Substitutions in a minibinder against an HTH arsR-type domain-containing protein

The target is an HTH arsR-type domain-containing protein, or possibly one domain of it.

Target sequence: MNENENENENENNQSRDVFDAVADPTRRRLIELLAGAEELPLHELTAQFQMGRTAVSKHLTILKEAGLVLDRKVGRETRFRLNAAPLREIQDWVAFYSKFWSANLLRLNQLLEEEAE

Starting minibinder: SKIREIARSNLEELKFQLKFIRELKESGIFAILTGDPEEANREWDREEKEWLELAPEFKKLIEKA

All structures and outcomes described here were computed, not measured.

Binding under F20Y+L54E was predicted to be severely impaired. Binder Phe20 had rested against target Phe19, Val22, Ala23 and Trp93, and binder Leu54 against target Trp101 and Ser102. The variant could not be placed reliably on the target. Either a hydroxyl or a charge could be costly in such largely nonpolar surroundings, but their effects could not be separated.

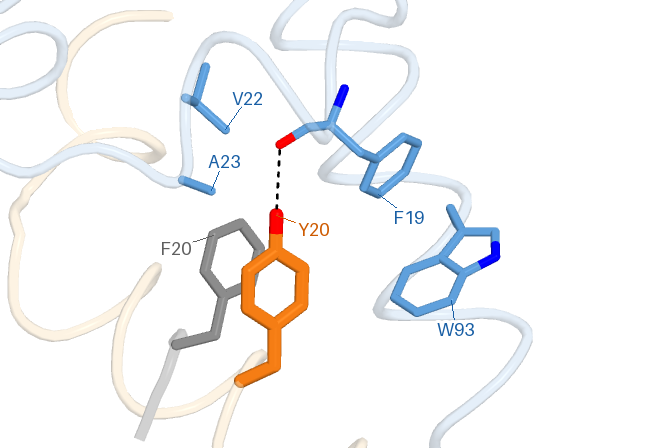
F20Y near target Phe19, Val22, Ala23 and Trp93, with the old side chain gray, the new one orange and target residues blue. Dashes in these pictures mark polar contacts in a single prediction; the description keeps to bonds found in a majority of the models.

Against the starting design, still the current lead, L33F+L61A lost heavily on predicted affinity. Binder Phe33 kept target Leu87 and Gln91 but not Arg88, while binder Ala61 kept target Leu108 but not Asn109. Crowding by the ring or a gap left by alanine might have been responsible.

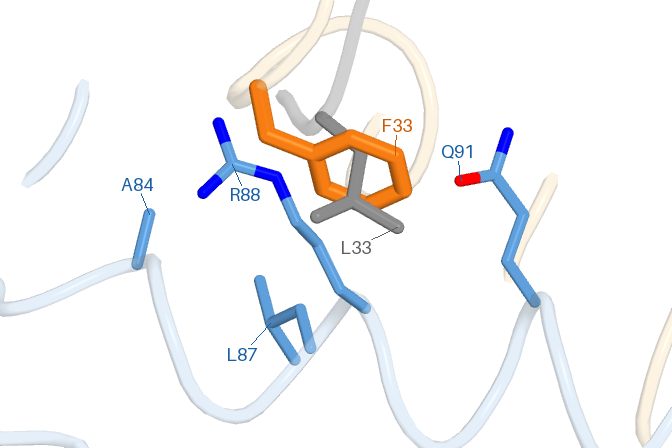
L33F beside target Ala84, Leu87, Arg88 and Gln91.

F16S left the binder about equally potent in the prediction. Neither phenylalanine nor serine at binder position 16 held a stable contact with the target, which probably explains why so drastic a change mattered so little.

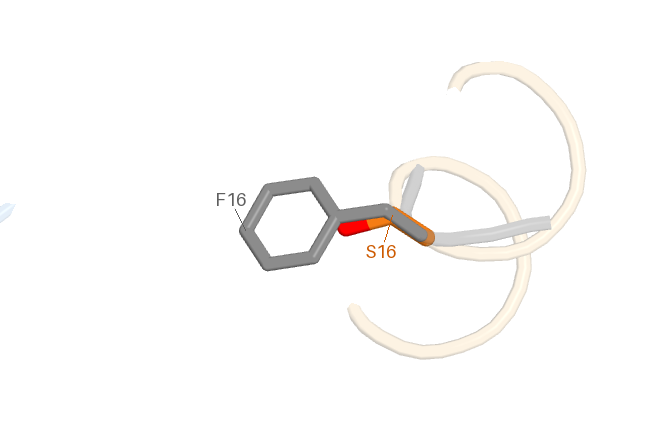
F16S, with no target residue near enough to draw.

F30Y+I32F produced looser predicted binding than the current lead. Binder Phe32 met target Ala35 and Leu82 just as isoleucine had, but Tyr30 gave up the packing of Phe30 against target Ile90. The hydrogen bond from binder Ser27 to target Arg28 also disappeared. A hydroxyl may suit the surface around Ile90 poorly, although neither substitution was tested alone.

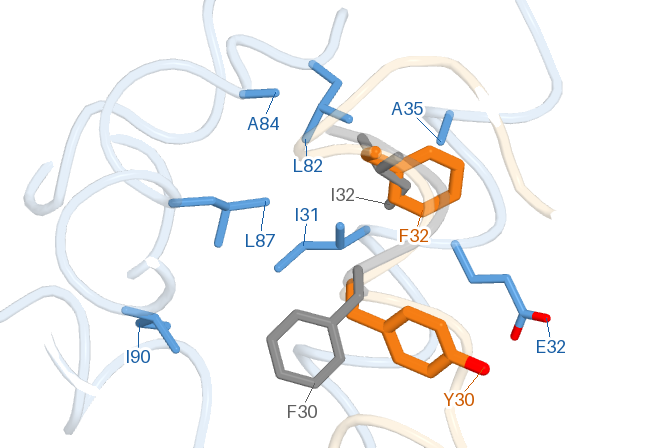
I32F and F30Y near target Ile31, Ala35, Leu82, Leu87 and Ile90.

With W51Y+E57G, the binder was expected to bind less tightly. Binder Trp51 had lain against target Tyr97, Ser98 and Trp101, with a hydrogen bond to Ser98. The smaller tyrosine lost that bond and the Tyr97 contact, and binder Gly57 only grazed target Leu105, where glutamate had packed. New hydrogen bonds from binder Glu43 to target Gln91 and binder Glu50 to target Ser98 apparently did not compensate.

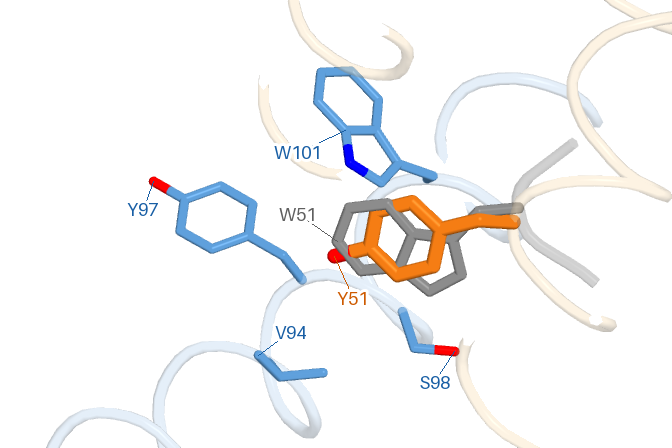
W51Y beside target Val94, Tyr97, Ser98 and Trp101.

Predicted binding under E57G alone was preserved. The binder again lost most of its contact from position 57 to target Leu105, so that contact seemed dispensable. This pointed to W51Y as the likely cause of the preceding loss.

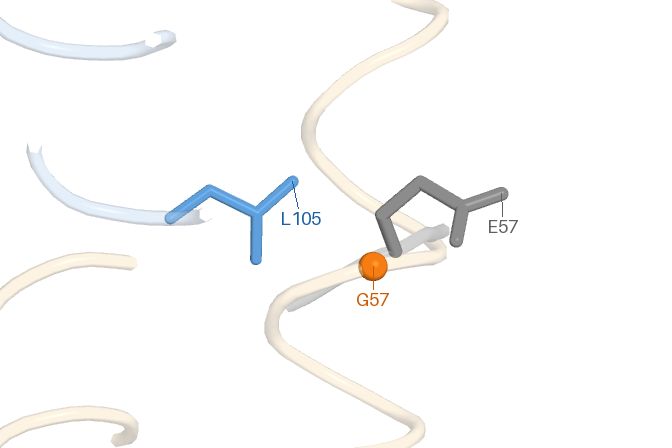
E57G beside target Leu105.

Against the current lead, E23V+W51M lost by a wide margin on computed affinity. Binder position 23 only brushed the target as either residue. Binder Met51, like tyrosine, lost target Tyr97 and the hydrogen bond to Ser98, and binder Phe20 and Ile21 came away from target Trp93. A flexible chain may be a poor replacement for a broad ring, though E23V could have contributed.

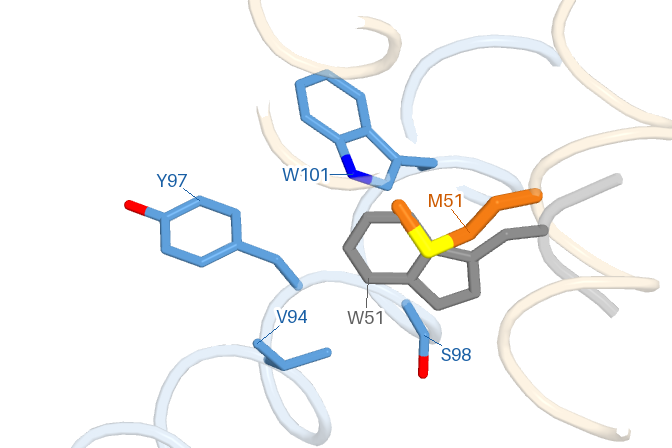
W51M beside target Val94, Tyr97, Ser98 and Trp101.

Q17R+I29Y rendered the binder far less potent in the model. Binder Arg17 still lay against target Trp93, Tyr97 and Trp101, but lacked glutamine's hydrogen bond to Trp101. Binder Tyr29 traded isoleucine's contacts with target Arg28 and Ile31 for Ile90 and a hydrogen bond to the Leu87 backbone. Both larger side chains may have fitted poorly, and the new bond did not rescue the pair.

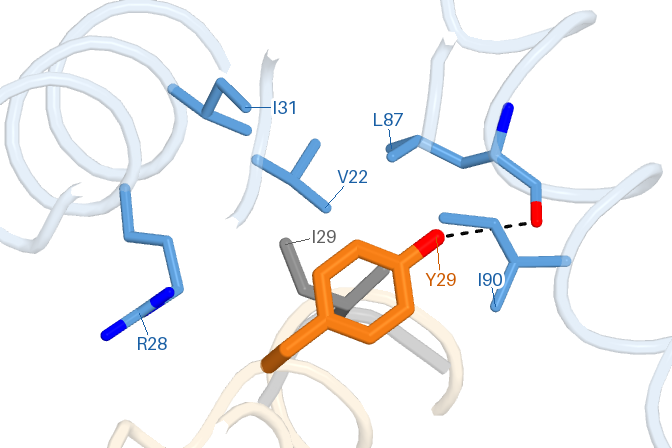
I29Y among target Val22, Arg28, Ile31, Leu87 and Ile90.

L14V produced tighter predicted binding and became the current lead. Binder Val14 touched target Trp101, as leucine had. Elsewhere, binder Glu50 replaced Trp51 in hydrogen bonding to target Ser98, binder Lys64 bonded to target Asn109, and some packing on target Ile90 and Ser102 was lost. The shorter side chain may have let the helices settle differently, but the contacts gave no clear explanation.

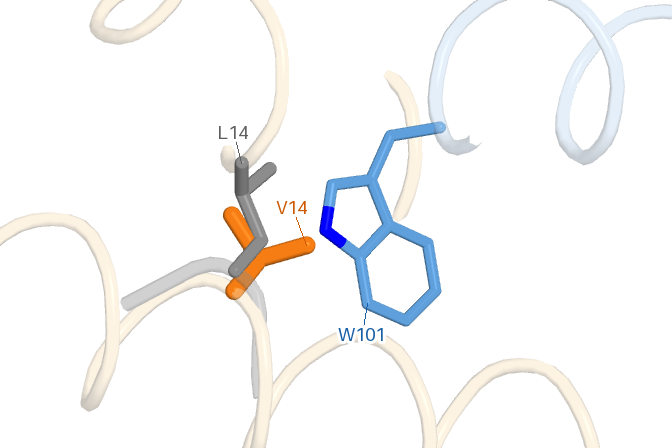
L14V beside target Trp101.

With L61F added to this lead, the binder was expected to bind much less tightly. Binder Leu61 had packed against target Leu108 and Asn109, whereas phenylalanine found no lasting contact. Distant contacts changed too, including the loss of the hydrogen bond from binder Asn10 to target Asn104. The ring was perhaps too bulky to fit without shifting the binder.

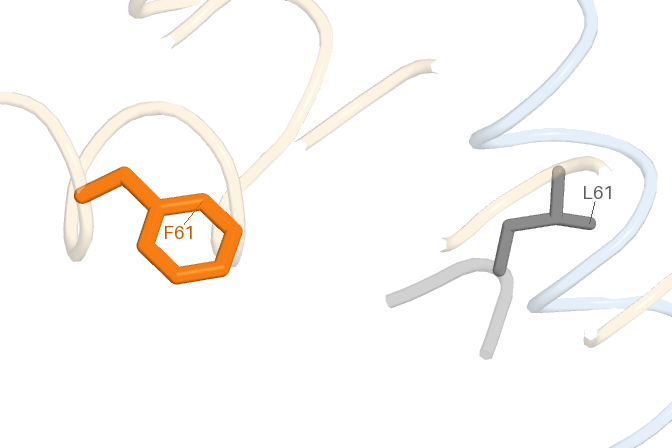
L61F, with the old binder laid onto the new pose and no target residue near enough to draw.

Binding under L33I+L54F was predicted to improve, and this variant became the current lead, retaining Val14. Binder Ile33 kept target Leu87 and Gln91 but lost Arg88. Binder Leu54 had by then touched only target Trp101, whereas Phe54 also reached Ser98, Ser102 and Leu105. Wider coverage of that target helix was a plausible source of the gain, though this pair alone could not establish it.

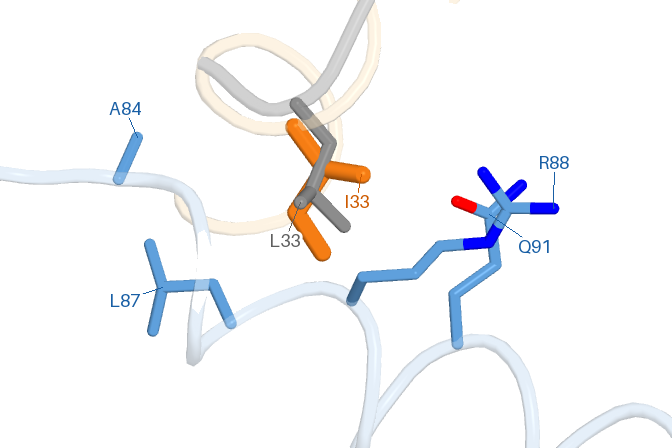
L33I beside target Ala84, Leu87, Arg88 and Gln91.

Against the new lead, L24Y lost badly on predicted affinity. Binder Leu24 had nestled against target Val22 and Ile90, and the variant yielded no trustworthy bound structure. A large ring with a polar tip probably could not be accommodated between these aliphatic side chains.

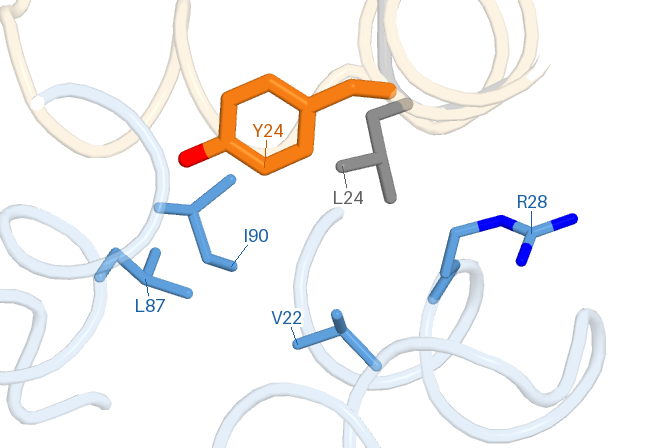
L24Y laid onto the earlier design's pose, near target Val22, Arg28, Leu87 and Ile90.

F54L, which restored leucine while keeping Ile33, made the binder less potent in the prediction. Binder position 54 retreated to target Trp101 alone, and neighboring binder Trp51 and Phe58 lost target Val94 and Leu108, respectively. This reversal isolated Phe54 as a contributor, probably because its ring filled space that leucine left open. Phe54 therefore stayed.

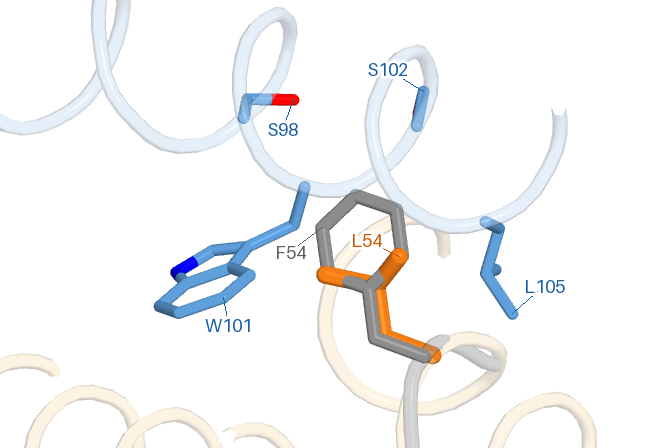
F54L beside target Ser98, Trp101, Ser102 and Leu105.

L61V+K64R produced predicted binding roughly equivalent to that of the current lead, which was kept. Binder Val61 held target Leu108 and exchanged Asn109 for Leu112. Binder Arg64 packed on target Leu112 as lysine had and added a hydrogen bond to Asn109. Hydrogen bonds to target Asn104 and Ser98 were lost elsewhere, so the changes may have balanced out.

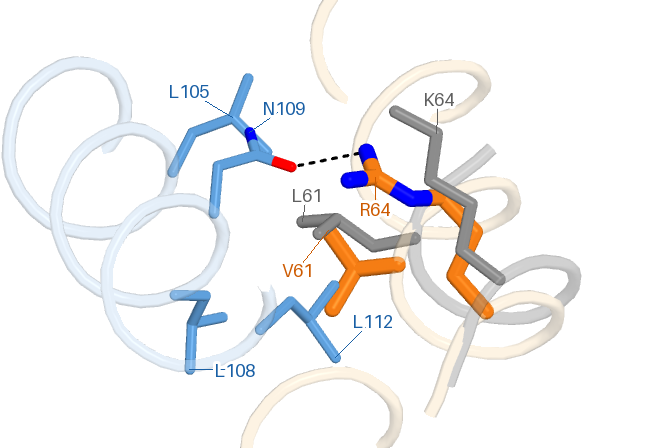
L61V and K64R near target Leu105, Leu108, Asn109 and Leu112.

With S27D+P56A, the binder was expected to bind about as tightly as the current lead. Binder Asp27 replaced serine's hydrogen bond to target Arg28 with a salt bridge. Binder position 56 had no persistent target contact as proline or alanine. Neither substitution was carried forward.

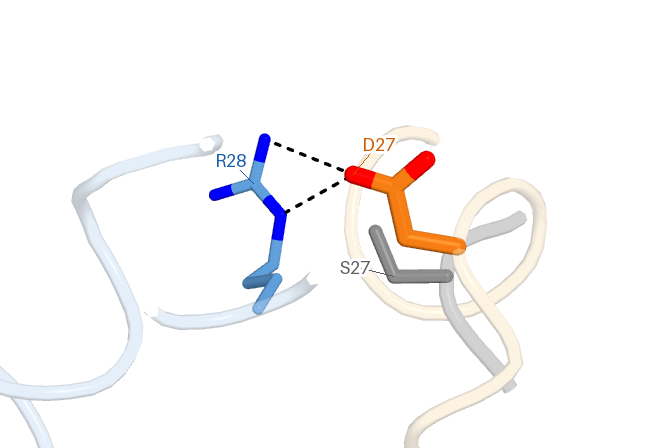
S27D, from the paired variant, beside target Arg28.

Predicted binding under S27D alone was also preserved. The salt bridge to target Arg28 formed again, while binder Asn10 lost its bond to target Asn104. Charged groups give up favorable interactions with water when they pair, which may explain why aspartate offered no advantage over serine.

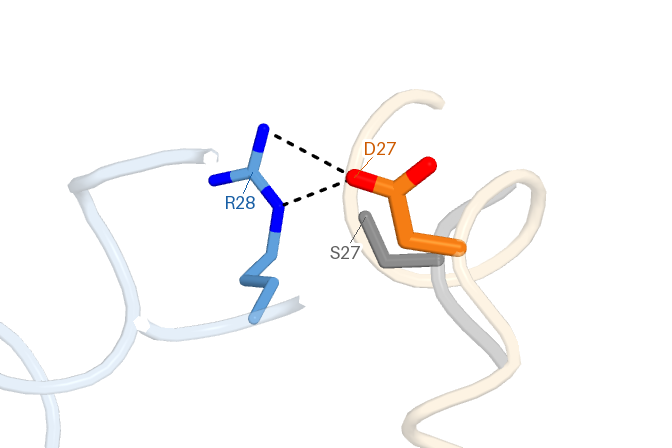
S27D alone beside target Arg28.

Against the current lead, L61V alone tied on computed affinity. Binder Val61 again packed against target Leu108 and Leu112. Taken with the phenylalanine result, this suggested that the site accepts a modest branched side chain more readily than a ring.

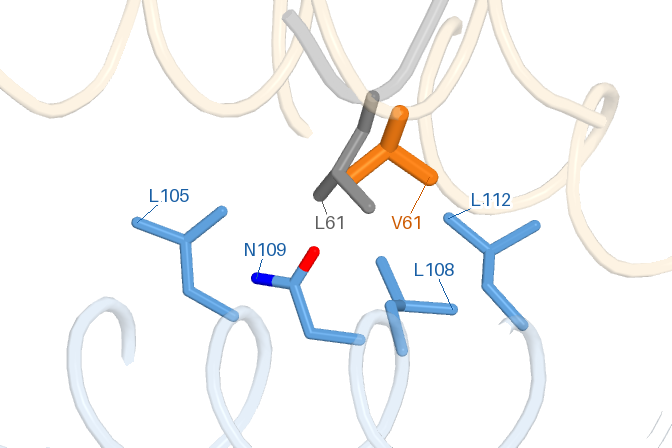
L61V beside target Leu105, Leu108, Asn109 and Leu112.

K64R alone left the binder about equally potent in the model. Binder Arg64 kept target Leu112 and bonded to Asn109. So near the end of the binder, that hydrogen bond may have been too exposed to water to add much.

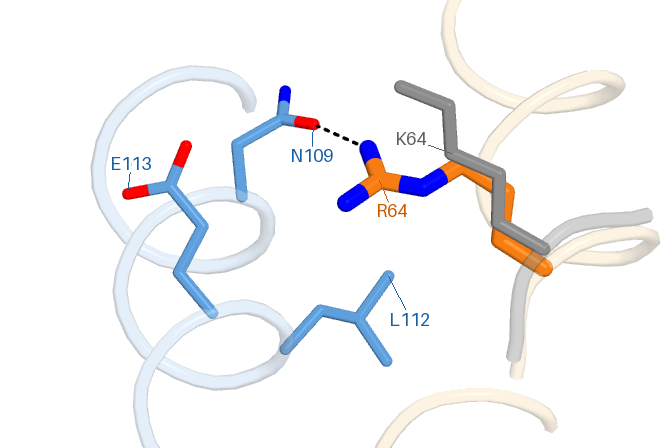
K64R near target Asn109, Leu112 and Glu113.

W51Y, compared with the current lead, produced looser predicted binding. Binder Tyr51 kept target Ser98 and Trp101 but lost Val94 and Tyr97, and binder Ile21 lost target Trp93. Trp51 made no hydrogen bond to the target in this lead, so its advantage probably lay in the reach of its larger ring system.

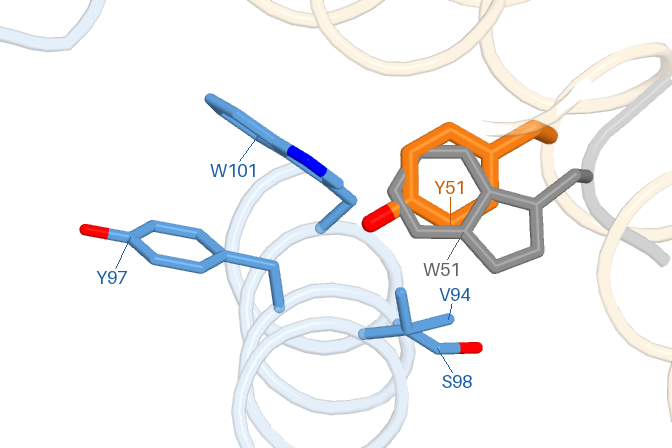
W51Y in the updated lead, beside target Val94, Tyr97, Ser98 and Trp101.

The best design overall carried L14V+L33I+L54F. It was predicted to bind far better than the starting design, with a confidently modelled interface.

Final minibinder: SKIREIARSNLEEVKFQLKFIRELKESGIFAIITGDPEEANREWDREEKEWLEFAPEFKKLIEKA

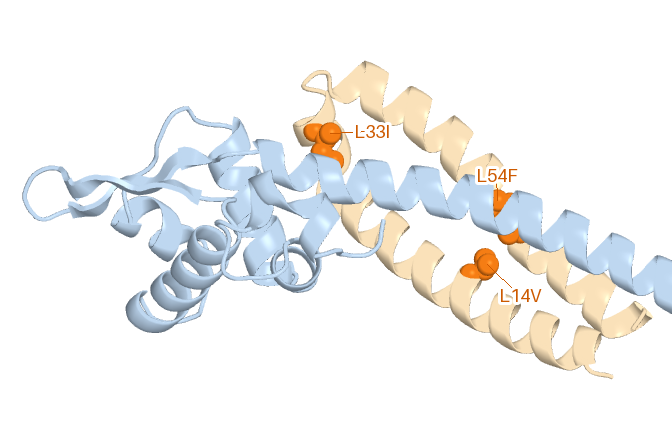
The final complex, with the target pale blue, the binder pale orange and side chains that differ from the start shown as orange spheres.

Taken together, the predictions favored broad nonpolar coverage of the target helix around Trp101. The clearest preferences in the binder were tryptophan at 51, spanning target Val94, Tyr97, Ser98 and Trp101, and phenylalanine at 54, extending to Ser102 and Leu105. Smaller replacements at either position weakened predicted binding. At binder position 14, also against target Trp101, valine was favored over leucine.

Other sites favored moderate aliphatic side chains: leucine at binder position 24 against target Val22 and Ile90, and leucine or valine at 61 against target Leu108. The aromatic replacements tried there were strongly disfavored. The best design also kept binder Gln17, Phe20, Ile29, Phe30 and Ile32, which faced target residues including Trp101, Trp93, Leu87, Ile90 and Ala35. Enlarging them or adding polarity appeared unfavorable, but only in paired substitutions, and the separate value of Ile33 remained unknown.

Binder positions 16, 27, 56, 57 and 64 tolerated the changes tried, and new polar contacts to target Arg28 or Asn109 brought no clear gain. The predictions thus favored well-fitted packing, with large rings beside target Trp101 and no added bulk against Val22, Ile90 or Leu108.